Mutations in a minibinder against an Activator of Hsp90 ATPase homologue 1/2-like domain

The binder covered a largely nonpolar surface of the target, an Activator of Hsp90 ATPase homologue 1/2-like C-terminal domain-containing protein. This surface comprised methionine-rich strands, the start of a helix and the surrounding loops. All structures and all changes in binding came from computation, not experiment.

Target sequence: MTDTEDLRIERTLDAPIELVWAMWTETEHFAGWYGPTGATIPRAEMDVRVGGRRRIDMEVETPGGPMTMAFVGEYHEVDAPTRLVYSESMADGAGAPGETSVVVELTGLGDRTRMVLTHVGVAPDSPGAQGWAMALDKLAARLAALPG

Starting binder, 86 residues: MSEKSREMVIKYFERLREALKGVKDVELSVDDDGKLNIVLDDGGKRKVYTLEVDDALPILFFAFGRFPNNPKYQLKFLRKILKHYE

Initially, binder helix 1 lay along target Asp125 to Gln130. Helix 2 placed Phe62 among target Met58, Val60, Met67, Met69 and Phe71, and the following loop and helix 3 reached target Glu88, Met90 and Asp92. Each trial was built on and compared with the reference, the best design up to that point.

In trial 1, F67N/H84N/Y85V was predicted to impair binding. Binder Phe67 had rested against target Met90 and Gly98, His84 against target Thr62 and Met67, and Tyr85 against target Pro63. The mutant could not be placed reliably, so lost ring contacts were only a possible explanation.

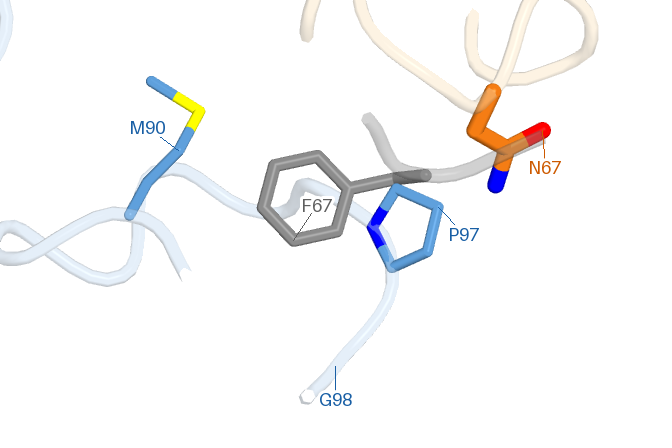
F67N near target Met90, Pro97 and Gly98, with the old side chain in gray, the new one in orange and target residues in blue. In every panel, a dashed line is a polar contact in that particular model; the text follows the consensus of the predictions, so the two can differ.

Trial 2 introduced P58Y/F62M/F64Y, and computed binding went down. Besides replacing the ring of binder Phe62, it enlarged Pro58, which had touched target Val60, and added a hydroxyl to Phe64, beside target Pro127. The resulting complex was too uncertain to show which mutation mattered.

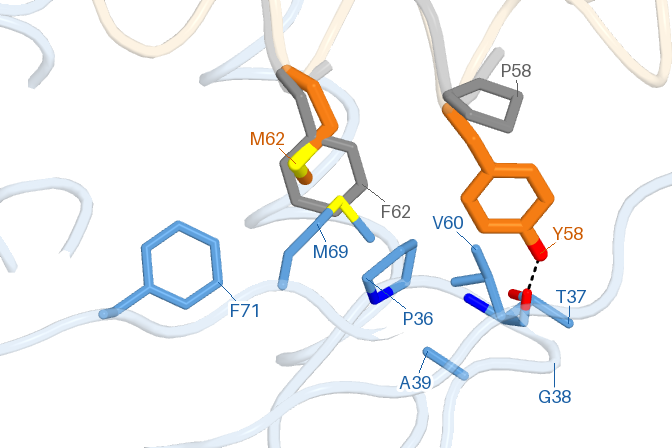
F62M and P58Y near target Pro36, Val60, Met69 and Phe71.

With R66N/F67Y in trial 3, computed binding stayed about level, and the reference was unchanged. Binder residue 66 lost its salt bridge to target Glu88 and its contact with Phe71, while both new side chains still met target Met90. That salt bridge therefore seemed dispensable in this arrangement.

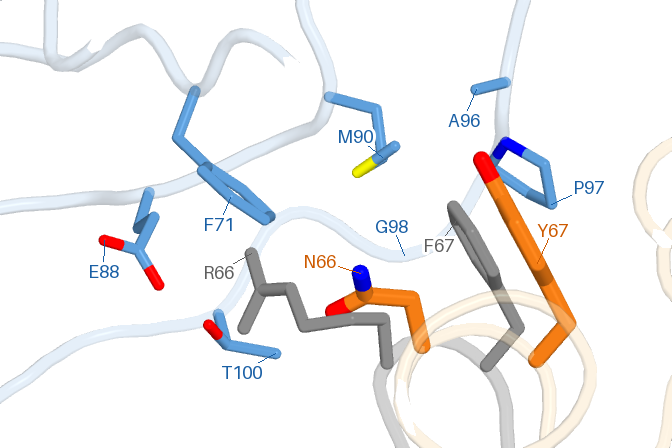
R66N and F67Y near target Phe71, Glu88 and Met90.

In trial 4, I59A/F62A/F67M made the modelled interaction stronger and became the reference. The binder shifted: Ala62 met target Pro36 and Met69, Ala59 grazed target Val60, Met67 and Met69 where Ile59 had made no consistent contact, and the new methionine brushed target Met90 and Val122. Binder His84 gained hydrogen bonds to target Thr62 and the Gly65 backbone, although Arg15 lost one to target Asp125. Smaller side chains may have let helix 2 settle differently, but no mutation was tested alone.

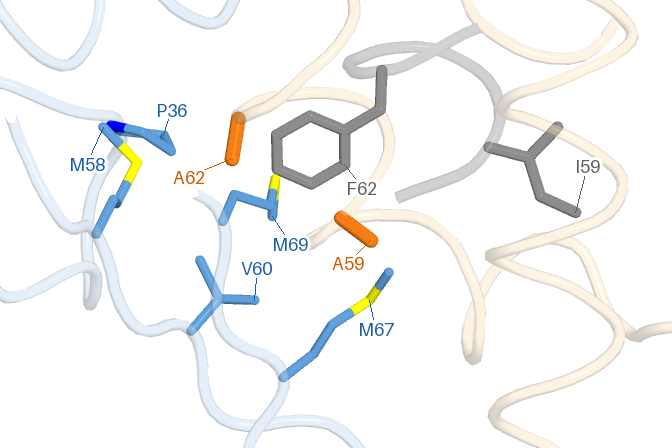
F62A and I59A near target Pro36, Met58, Val60, Met67 and Met69, with the old binder laid onto the new pose.

Trial 5, D55N/L60R, was computed to be strongly unfavorable. Binder Asp55 had lain against target Pro63, and Leu60 had just reached target Pro127. No dependable binding arrangement emerged. A long, charged arginine may have suited this nonpolar setting poorly, though removing the aspartate's charge could also have contributed.

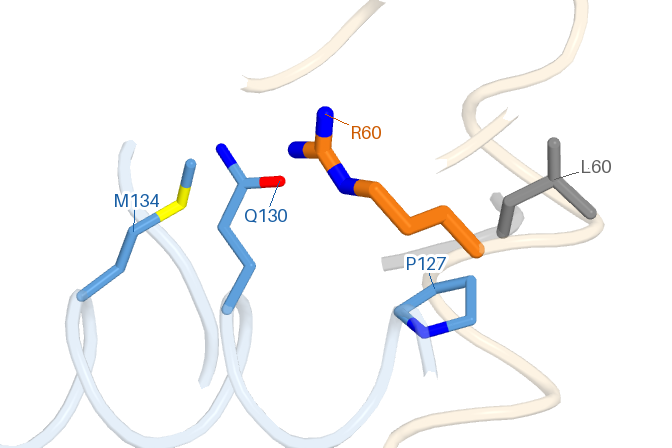
L60R near target Pro127, Gln130 and Met134.

R15K/A62K, in trial 6, left predicted binding essentially unchanged and was not retained. Binder Lys15 preserved the salt bridge to target Asp125, while Lys62 stayed against target Pro36 and exchanged Met69 for Gln130. Position 62 could thus accept a long side chain, perhaps because lysine could bend toward a polar neighbor.

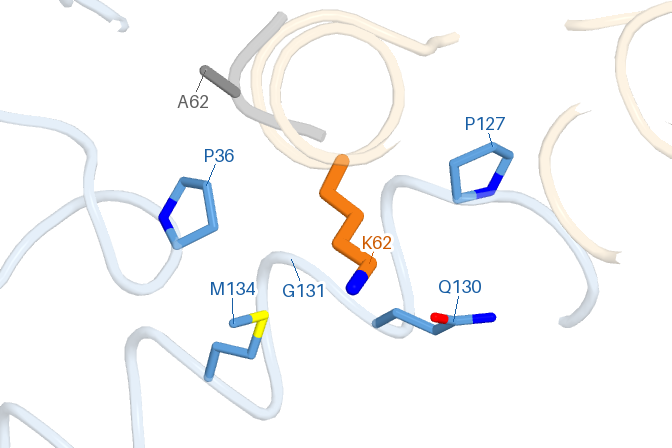
A62K near target Pro36, Pro127 and Gln130, with the old binder laid onto the new pose.

Computed binding fell sharply with F61V/A62R/F77V in trial 7. Binder Phe61 had spanned target Pro36, Pro127, Gln130 and Met134, and Phe77 had covered target Met69 and Met90. The mutant's placement was unresolved. Since position 62 had tolerated a positive charge, shrinking both rings to valine seemed the likelier cause.

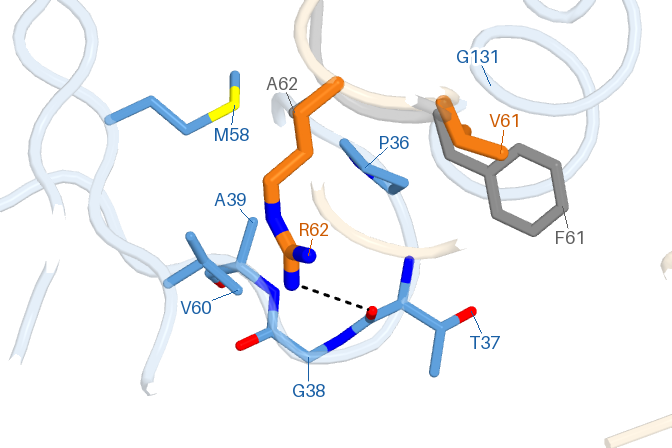
A62R and F61V near target Pro36, Met58, Val60 and Gly131.

In trial 8, the modelled interaction got weaker with A62Y/F64M/R66N. Binder Tyr62 met target Pro36 and Met58, but Met64 lost the contact Phe64 had made with target Pro127. Asn66 touched target His119, giving up the arginine's hydrogen bond to target Tyr34 and contacts with Phe71 and Glu88. R66N had appeared harmless in trial 3, but the binder had since moved and the accompanying mutations differed.

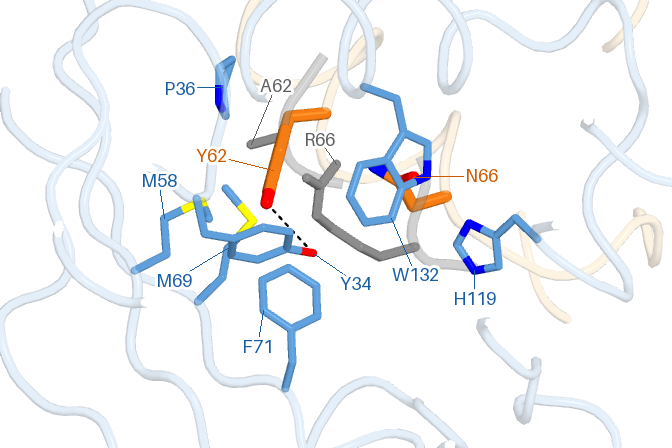
R66N and A62Y near target Tyr34, Pro36, Met58, Phe71 and His119.

Trial 9 tested Y73M/H84L, which was predicted to impair binding severely. Binder residue 73 moved from target Pro97 to Gly98. Leu84 still touched target Met67 but could not reproduce the histidine's hydrogen bonds to target Thr62 and Gly65, suggesting that this loop favored a polar partner.

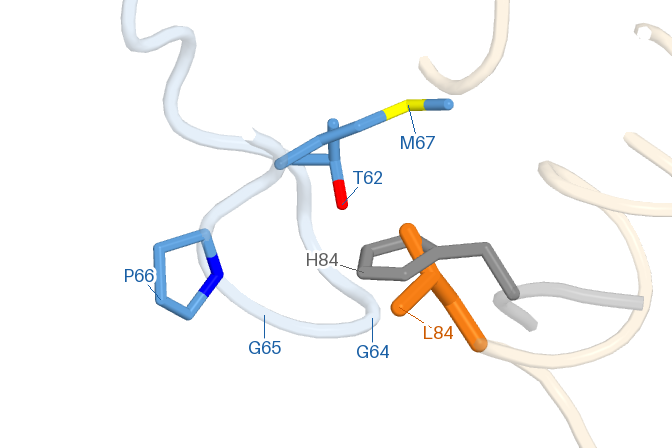
H84L near target Thr62, Gly64, Gly65 and Met67.

Y12L/A59L lowered computed binding greatly in trial 10. Binder Leu12 kept the tyrosine's contact with target Pro127 and added Gln130. However, Leu59 lost the alanine's light contacts with the target strands, and binder Ala62 left target Pro36. The larger residue at 59 may have displaced helix 2, although the lost tyrosine ring could also have mattered.

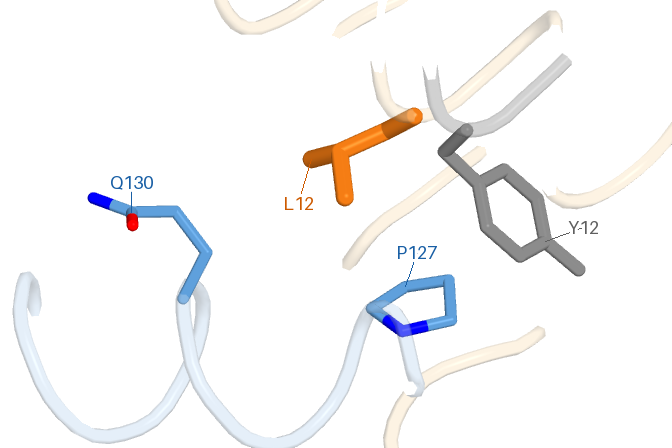
Y12L near target Pro127 and Gln130, with the old binder laid onto the new pose.

In trial 11, F61E/R66K/H84R was computed to be unfavorable. Binder Glu61 lost target Pro36 and put a charge beside target Pro127 and Met134, while Lys66 lacked the hydrogen bond to target Tyr34. Arg84 bonded to the backbone of target Gly64, Gly65 and Pro66 but left Thr62. These bonds apparently did not offset the losses.

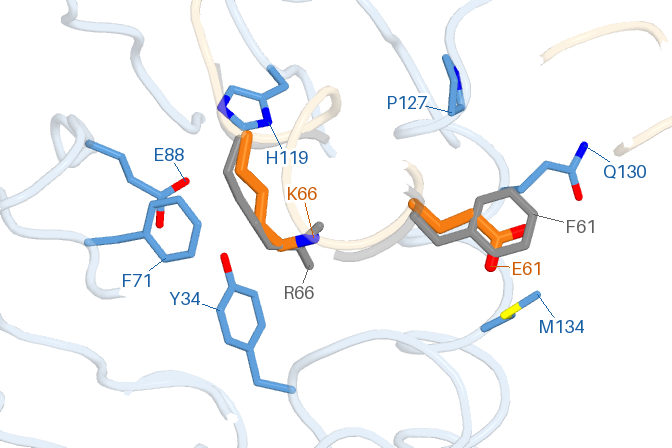
R66K and F61E near target Tyr34, Phe71, Glu88, Pro127 and Met134.

The modelled interaction became much weaker in trial 12, with R66F/H84N. The mutations replaced binder side chains that had hydrogen-bonded to target Tyr34 and Thr62, respectively. Phenylalanine cannot form such a bond, whereas asparagine can, but without a trustworthy model of the complex their effects could not be separated.

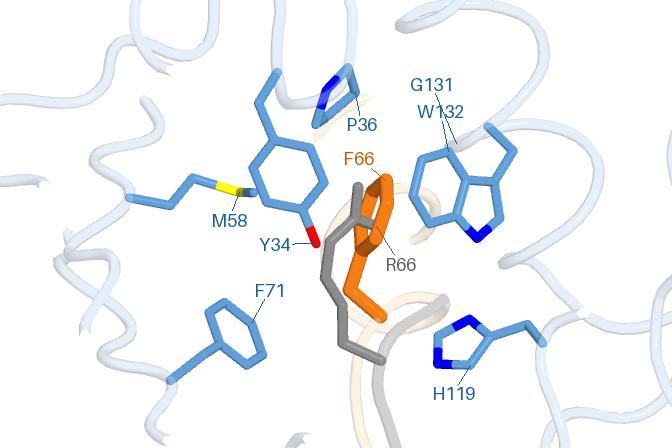
R66F near target Tyr34, Pro36, Phe71 and Trp132.

Trial 13 combined L60I/Y73D, and computed binding went down steeply. Binder Ile60 made firmer contact with target Pro127, while Asp73 left target Pro97 and only skimmed Ala96. These modest changes did not explain the size of the drop. Possible costs were a charge beside a nonpolar loop and isoleucine's lower preference for helices.

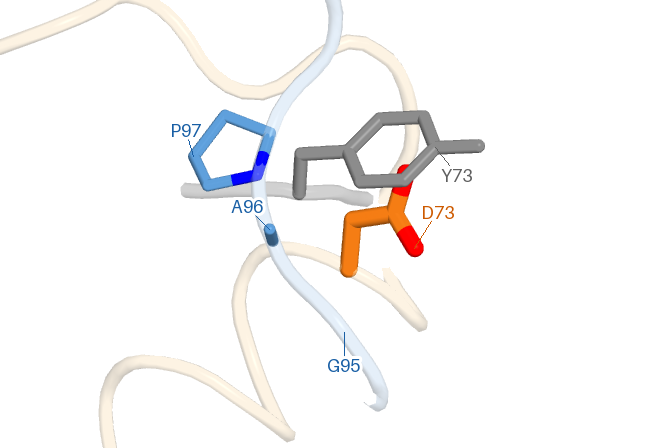
Y73D near target Gly95, Ala96 and Pro97.

A59W/P68L was predicted to impair binding in trial 14. Binder Trp59 lay against target Met67 and Met69, but Leu68 lost the proline's contacts with target Gly98 and Thr100, and binder His84 lost its hydrogen bond to target Gly65. The bulky ring may have pushed that target loop away from helix 3.

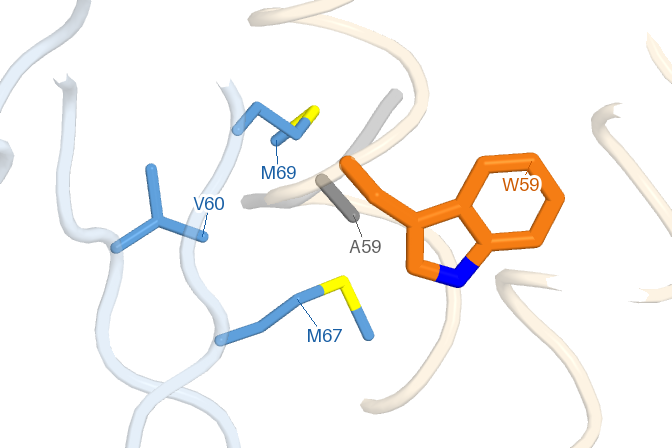
A59W near target Val60, Met67 and Met69.

In trial 15, computed binding went up with P58I/Y73V, and both mutations were carried forward. Binder Ile58 only grazed target Met134, where the proline had touched Val60, and Val73 lost the tyrosine's contact with target Pro97. Elsewhere, binder Ser5 gained a hydrogen bond to target Gln130 and Met1 reached target Thr37. The mutated residues' own contacts did not explain the gain; removing a proline may have changed how helix 2 sat.

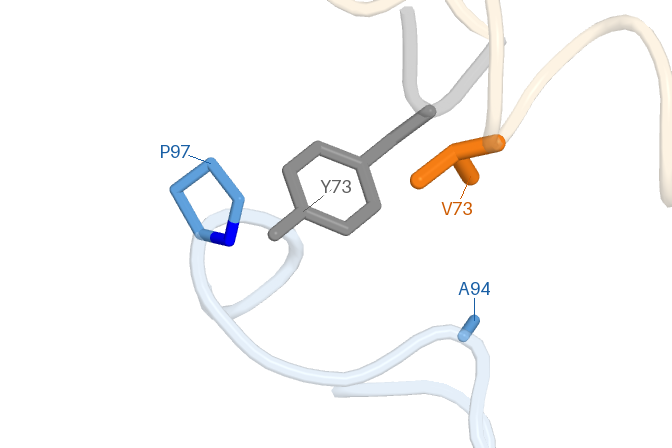
Y73V near target Ala94 and Pro97.

Trial 16, R15Y/H84N, was predicted to improve binding and supplied the next reference. Binder Tyr15 made no lasting contact, forfeiting the salt bridge to target Asp125. Asn84 kept the histidine's contacts with target Thr62 and Met67 and added a backbone-to-backbone hydrogen bond with Gly64. H84N had also appeared in the unfavorable trials 1 and 12, so its effect may have depended on context or been masked there.

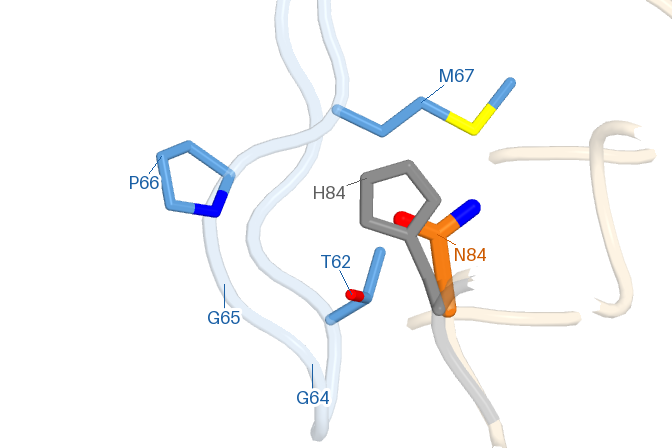
H84N near target Thr62, Gly64, Gly65 and Met67.

S2D/F61L made the modelled interaction far weaker in trial 17. Neither residue at binder position 2 engaged the target, and Leu61, like Phe61 by this stage, only brushed target Pro127. Elsewhere, binder Phe64 traded target Met90 for Met67, and Asn84 left target Thr62. The effect was probably indirect, perhaps because the ring at 61 had supported the binder's own arrangement.

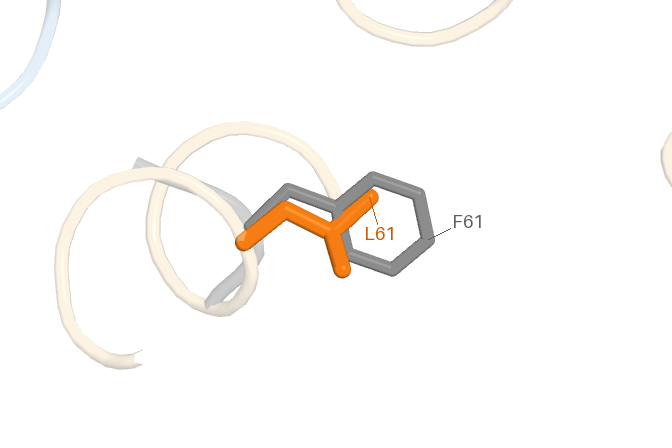
F61L, with no target residue close enough to be drawn.

The best design overall came from trial 16 and carried R15Y/P58I/I59A/F62A/F67M/Y73V/H84N. Its predicted binding was far stronger than that of the starting design, and its interface was modelled with confidence.

Final binder: MSEKSREMVIKYFEYLREALKGVKDVELSVDDDGKLNIVLDDGGKRKVYTLEVDDALIALFAAFGRMPNNPKVQLKFLRKILKNYE

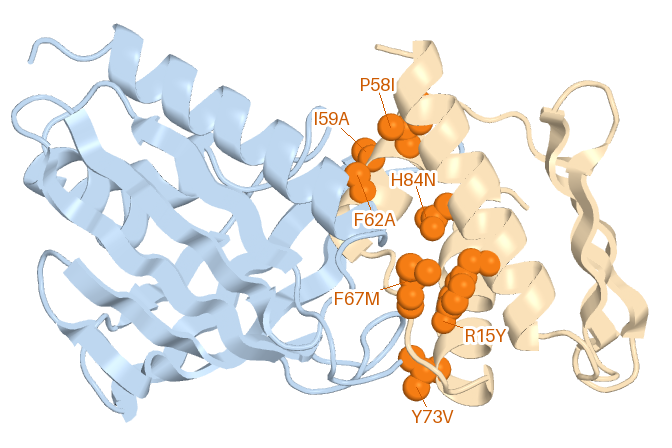
The whole final complex, with the target in pale blue, the binder in pale orange and side chains that differ from the start as orange spheres.

Taken together, the predictions favored an aromatic ring against target Met58, Met69, Phe71 and Met90, supplied finally by binder Phe64 in place of Phe62. Around it they favored small residues on helix 2, with Ala59 against target Gly38 and Val60, and Ala62 and Ala63 against target Pro36. Nonpolar binder Leu60 and Ile81 met target Met67, while binder Met8, Tyr12 and Met67 covered target Pro127. Polar residues held the edges: binder Ser5 bonded to target Gln130, Lys76 and Lys80 to target Asp92, and Asn84, through its backbone, to target Gly64. The starting salt bridges to target Glu88 and Asp125 were not needed.

The predictions also favored keeping binder Phe61, since every variant that replaced it fared worse. They argued against bulky residues at 59, arginine or isoleucine at 60, phenylalanine at 66, methionine or aspartate rather than valine at 73, and leucine at 84. Because mutations were always tested in combination, each of these preferences remained an inference.